Interviewer: A phenylalanine at the end of a target strand stands out at this site on NADH dehydrogenase from Bacillota.

The target, possibly one domain of the enzyme, is: MLVITVCVGSSCHLRGSYQVIERLEELIKLYQLENKVELKASFCMENCSSGITIRIGEGGPITVFDLTELKKLFVDQVLPQIGGR

The starting 70-residue minibinder is: STIELRLEVGGLTMTFVFSREMLRNEKESVVRIAKEIATNFAEKQGDPDAEKKVKEFFESLDKMAAEVPN

Predicted complex (target, then binder):
Amino acid sequence: MLVITVCVGSSCHLRGSYQVIERLEELIKLYQLENKVELKASFCMENCSSGITIRIGEGGPITVFDLTELKKLFVDQVLPQIGGR
Amino acid sequence: STIELRLEVGGLTMTFVFSREMLRNEKESVVRIAKEIATNFAEKQGDPDAEKKVKEFFESLDKMAAEVPN
């Protein structure tokens, strides 16, 4: 089970965080990974200034500035981890 | 020093991770935001039991928030 964590700030990224979560849900369903990928919404103290921070598995933080980046990110960094490569 | 709550709707699981510090310092904001995310998540899944699952999640969230001292 691969976990994708989305950091949710207290109030400054509400809509952005929703959009990132929603897009990730769409991608999980698109690739039929509902039984292999789990989402986490982590209430972090800070990262309000530049974009939405996510983590894929135990990897380091990745900042998402544009929702159009998420499909490429998913294909490049999520799908390889599903196969155990 | 974290607390986790799970919400499963439409076969997809979302885990909400709360630090006790955040709950202590910003409890009302954290609870409100978690409820908004859960509602959005459940609406997207097409699960006939979505309303029941969200209601149960709200109850668990309120109980969790009440158990963390300010």

How do they meet?

Designer: That phenylalanine is the target's F43. The binder's second strand pairs with the target strand running through L39, A41 and F43, while its second helix lies against the target helix bearing Y18, E22, E25 and K29. All structures and outcomes here are predictions, with no measurements behind them.

Interviewer: Could M22V, in the binder's first helix, weaken the interaction?

Designer: Unlikely; it should strengthen it. Methionine rests against the target's F43, C44 and M45, whereas the shorter, branched valine keeps C44 and M45. Binder F16 also leaves target A41, so the contacts don't explain the gain. This variant becomes the current lead.

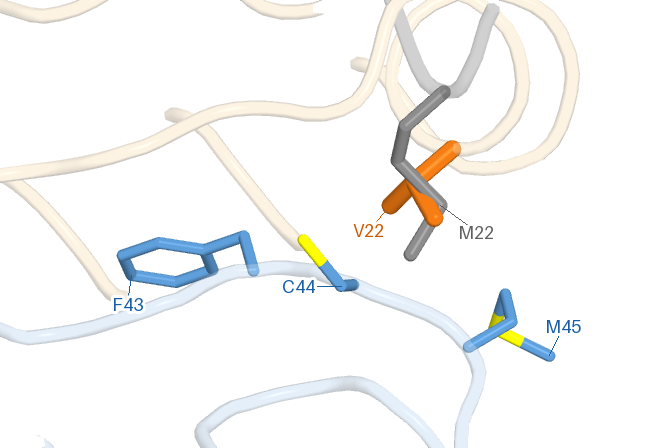
Binder change M22V beside target F43, C44 and M45, with the old side chain gray, the new one orange and target residues blue. These views use one predicted model apiece and draw its polar contacts as dashes; the text goes by what most predictions agree on, which may be fewer bonds.

Interviewer: Is binding diminished in the F18N variant, on the second strand?

Designer: Yes, it is predicted to be diminished. Both side chains touch target F43, but a small polar amide is probably a poor substitute for an aromatic ring there. New contacts elsewhere, including binder I33 and E36 with target H13, apparently don't compensate. F18 stays.

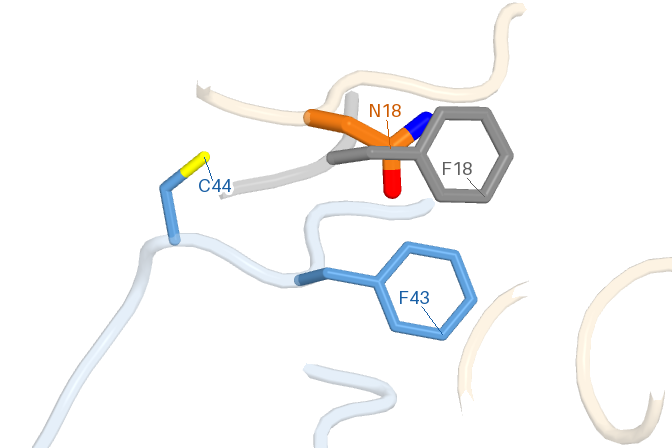
Binder change F18N with target F43 and C44.

Interviewer: Rate L12Y, on the same strand, as positive, negative or null for affinity.

Designer: Negative, most likely. Leucine sits against target I28, while tyrosine meets target E34 instead. Next door, binder T13 loses its contact with target E38 and its backbone hydrogen bond to target L39. The bulky ring may not fit where leucine does, so L12 is kept.

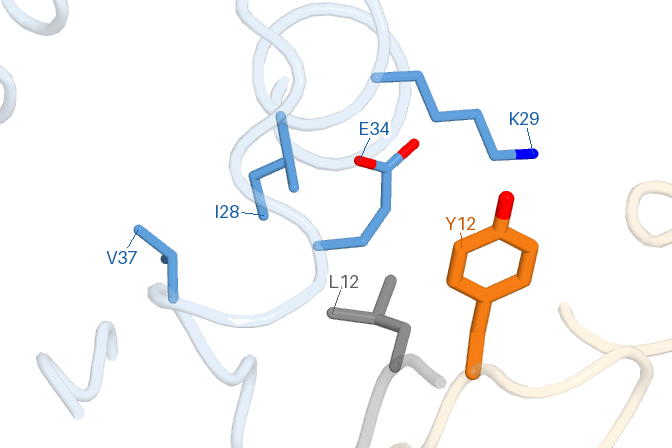
Binder change L12Y with target I28, K29, E34 and V37.

Interviewer: Could F18R weaken the interaction with the target?

Designer: Yes, it likely weakens it greatly. Arginine still lies against target F43 and adds a hydrogen bond to its backbone, while binder K44 loses its bond to target K29. Taken with asparagine, this suggests that F43 prefers a nonpolar ring to a polar or charged neighbour. The change is dropped.

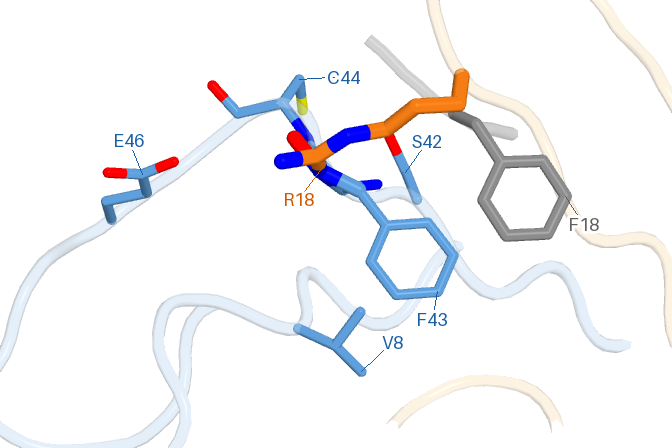
Binder change F18R with target V8, S42, F43, C44 and E46.

Interviewer: Is binding diminished with K44R, in the second helix?

Designer: No; the prediction is that it is enhanced. Lysine forms a salt bridge with target E22. Arginine lies along E22 and bridges to target E25 instead, keeping the backbone hydrogen bond with target K29. Its longer reach and broad charged group may suit this acidic patch. K44R joins M22V in the current lead.

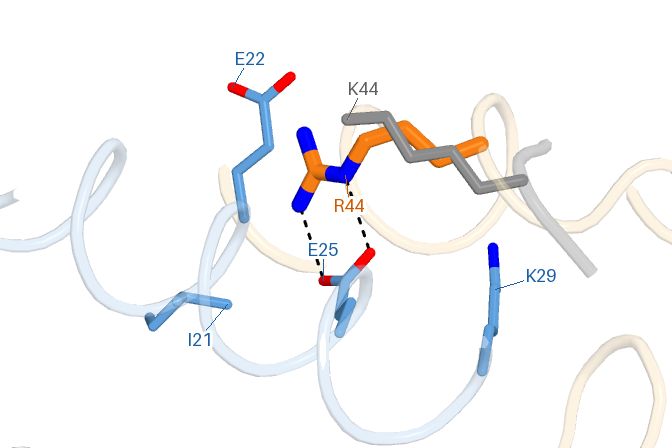
Binder change K44R with target I21, E22, E25 and K29.

Interviewer: How would you rate M14D, on the pairing strand: positive, negative or null?

Designer: Strongly negative, most likely. Methionine makes a hydrophobic contact with target L39. Aspartate gives that up and puts a negative charge near target E25. Binder L12 also loses target I28, and binder T13 loses target E38 and L39. Repulsion and lost packing plausibly unsettle this end of the strand. M14 remains.

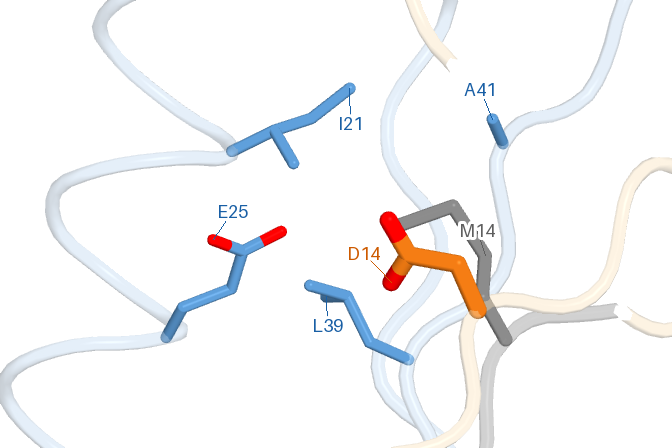
Binder change M14D with target I21, E25, L39 and A41.

Interviewer: Could A34G, in the second helix, weaken the interaction?

Designer: Yes, it is expected to. Alanine's methyl group presses against target F43, which glycine hardly reaches. Glycine also tends to destabilize helices, so both packing and helix stability may suffer. The current lead keeps alanine.

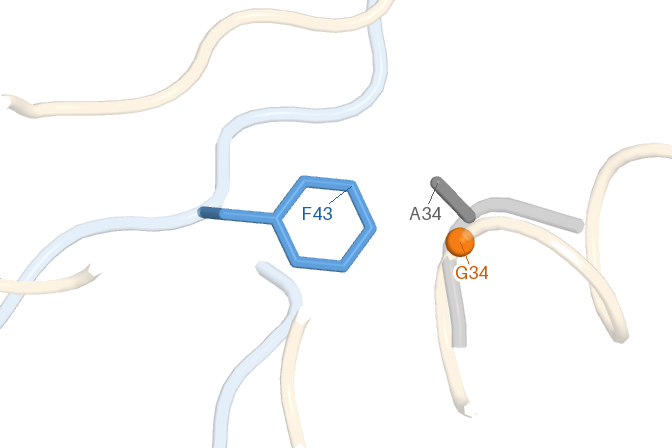
Binder change A34G with target F43.

Interviewer: Is binding diminished in the variant combining R6K, L12V and V30I?

Designer: Yes, predicted binding falls sharply. On the binder's first strand, K6 preserves the salt bridge to target E38, and in its second helix, I30 still meets target F43 and M45. V12, however, loses leucine's hold on target E25 and I28, and binder T13 and M14 both lose target L39. That casts suspicion on the shorter valine, though no change is isolated. None is kept.

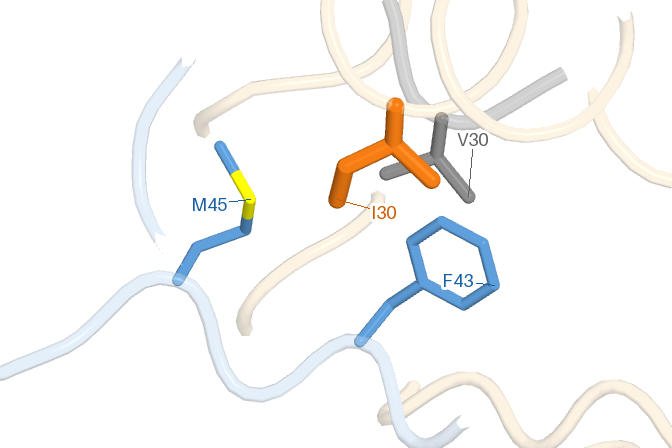
Binder change V30I with target F43 and M45.

Interviewer: Is L12K positive, negative or null for affinity?

Designer: Very negative, by prediction. Lysine leaves target E25 and I28 for E34, much as tyrosine turns toward that residue. The backbone bond from binder T13 to target L39 goes, as does the salt bridge from binder R6 to target E38. Despite the nearby acids, this spot seems to prefer a hydrophobic chain. Leucine stays.

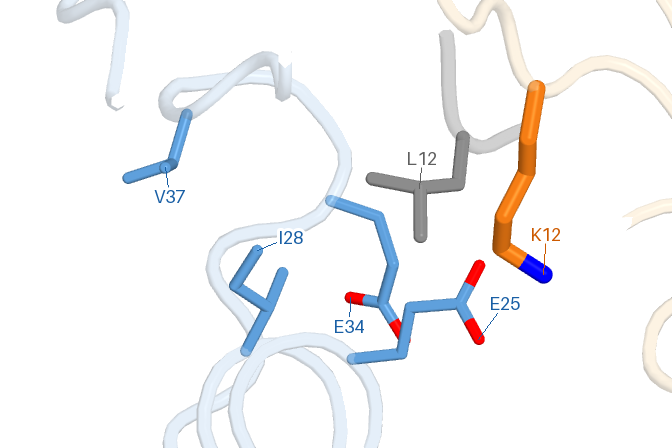
Binder change L12K with target E25, I28, E34 and V37.

Interviewer: Could V22E weaken the interaction?

Designer: Unlikely; it should stay similar. Glutamate touches target M45 just as valine does in the current lead. Binder F16 and I37 slip off target F43, and binder V30 off M45, without evident cost. Position 22 seems able to accommodate a charge, but with no gain, valine is retained.

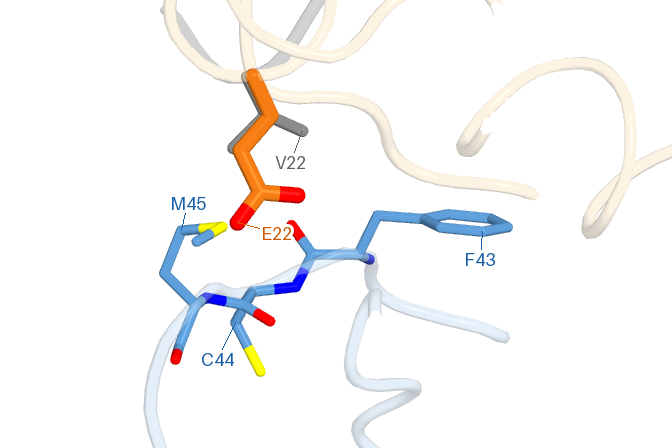
Binder change V22E with target F43, C44 and M45.

Interviewer: Is binding diminished with L12M, V22A and V30T together?

Designer: No, it is modelled as about the same. M12 keeps target E25 and I28 and adds K29, consistent with a flexible hydrophobic chain standing in for leucine. A22 loses target M45 and only grazes F43, while T30 keeps F43 but not M45. Binder T13 loses its backbone bond to target L39 here too, so that loss alone need not mean a poorer design. The current lead is unchanged.

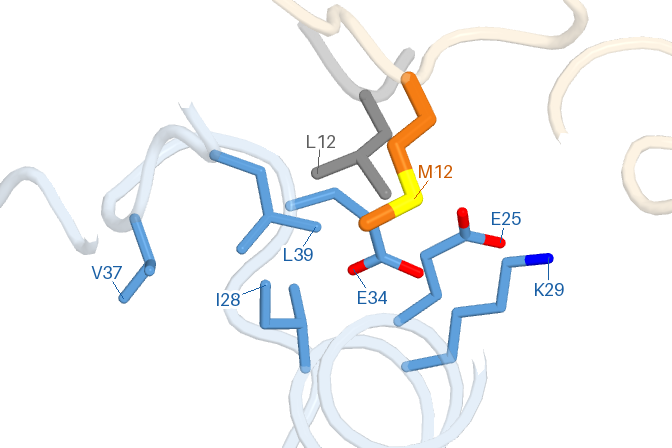
Binder change L12M with target E25, I28, K29, E34, V37 and L39.

Interviewer: Rate Q45Y, in the second helix, for affinity.

Designer: Most likely negative, by a wide margin. Glutamine hydrogen-bonds to target E25 and K29, since its amide can both donate and accept. Tyrosine merely leans on them, and binder R44 loses its backbone bond with K29. This charged patch appears to need polar partnering more than bulk. Q45 stays.

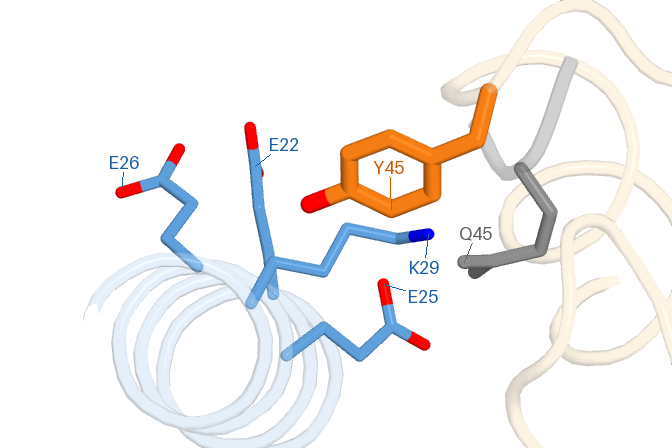
Binder change Q45Y with target E22, E25, E26 and K29.

Interviewer: Could the combination of N25R, V30T and K55R weaken the interaction?

Designer: Unlikely; it is expected to strengthen it. In the first helix, R25 just brushes target M45, where asparagine has no lasting contact. T30 keeps target F43 and gives up M45. Position 55, in the third helix, makes no stable target contact either way. Binder V22 regains target C44, but binder E4 loses its salt bridge to target K40, and binder F16 and I37 leave F43. The contacts offer no clear explanation, and no single change can take the credit. All three enter the current lead.

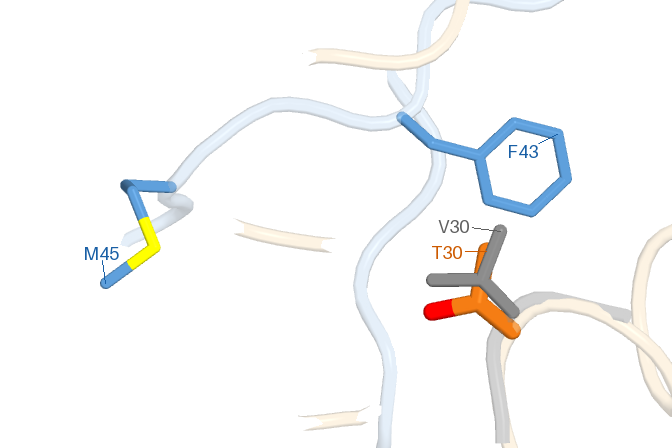
Binder change V30T with target F43 and M45.

Interviewer: Is binding diminished in the V22T variant?

Designer: No, it should be much the same. Threonine has valine's shape but carries a hydroxyl. It gives up target C44 and M45 and only skims F43, while the bridge from binder E4 to target K40 returns. Again position 22 looks tolerant, and valine stays.

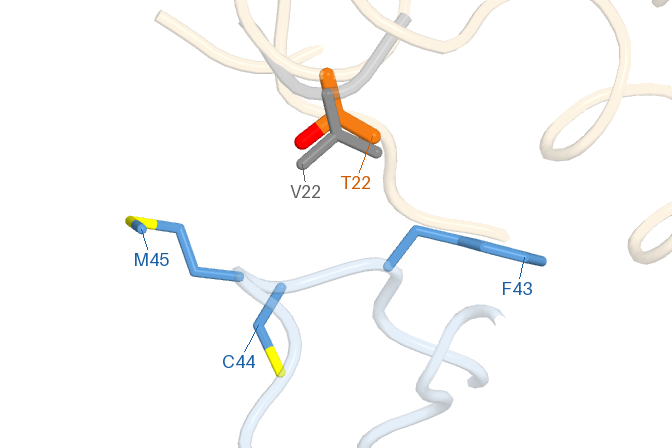
Binder change V22T with target F43, C44 and M45.

Interviewer: Rate V17K, E26N and R44K together: positive, negative or null?

Designer: Heavily negative, in all likelihood. On the pairing strand, K17 keeps the backbone bonds to target A41 and F43 but loses S42, and it sets a positive charge against target K40. In a binder loop, N26 loses glutamate's hydrogen bond to target S10 and scarcely reaches M45. K44 moves its salt bridge from target E25 back to E22, undoing an earlier favorable change. Any of these could contribute, and none is carried forward.

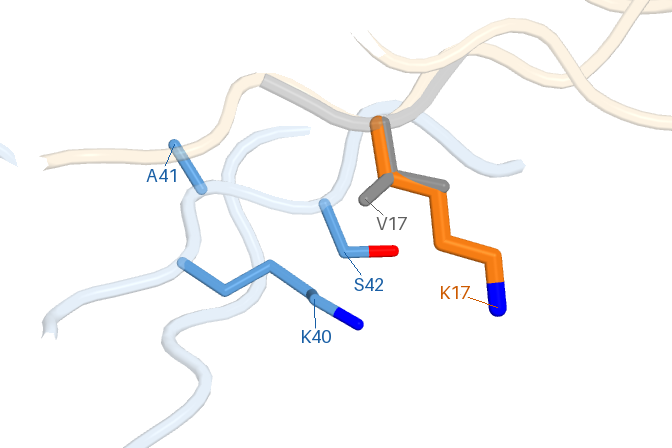
Binder change V17K with target K40, A41 and S42.

Interviewer: Could E36V, in the second helix, weaken the interaction?

Designer: Probably not; predicted binding stays similar. Glutamate both lies against target Y18 and hydrogen-bonds to it, while valine keeps only the packing. The hydrogen bond may add little, or valine's nonpolar surface may make up for it. The current lead keeps E36.

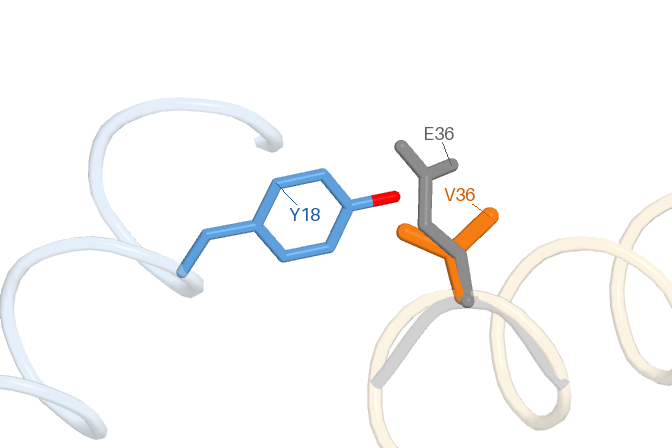
Binder change E36V with target Y18.

Interviewer: Which design comes out best overall?

Designer: The one carrying M22V, N25R, V30T, K44R and K55R. It is predicted to bind far better than the start, and its interface is modelled with confidence.

Its sequence is: STIELRLEVGGLTMTFVFSREVLRREKESTVRIAKEIATNFAERQGDPDAEKKVREFFESLDKMAAEVPN

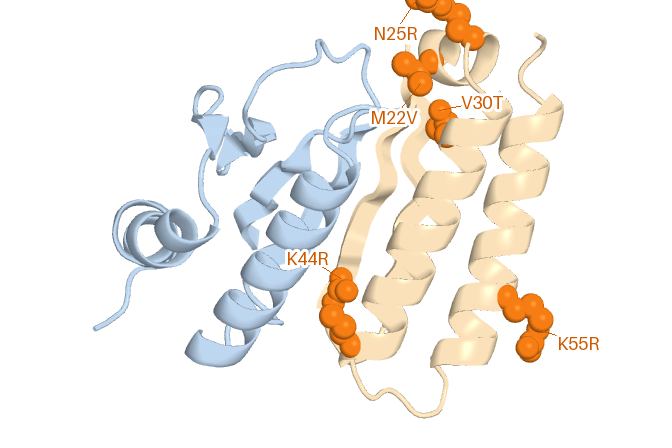
The whole final complex, with the target pale blue, the binder pale orange and side chains that differ from the start as orange spheres.

Interviewer: So what does this target want from a binder?

Designer: The predictions favor a strand that pairs with target L39, A41 and F43, here through the backbones of binder T13, T15, V17 and S19. At one end, they favor hydrophobic side chains with enough reach: binder L12 against target I28, and binder M14 against target L39. Methionine may also serve at 12, though it appears only alongside other changes. At the other end, target F43 is best met by an aromatic ring at binder 18 and a methyl at 34, with binder T30 and I33 close around it.

Along the target helix, binder I33 and I37 supply hydrophobic packing around target Y18. The charged patch of target E22, E25 and K29 favors arginine at binder 44 and a hydrogen-bonding glutamine at 45. Binder positions 22 and 36 allow more freedom, although valine is preferred to methionine at 22.

In the binder, the predictions argue against polar or charged replacements at 18, tyrosine or lysine at 12, an acid at 14 near target E25, glycine at 34, and tyrosine in place of the amide at 45.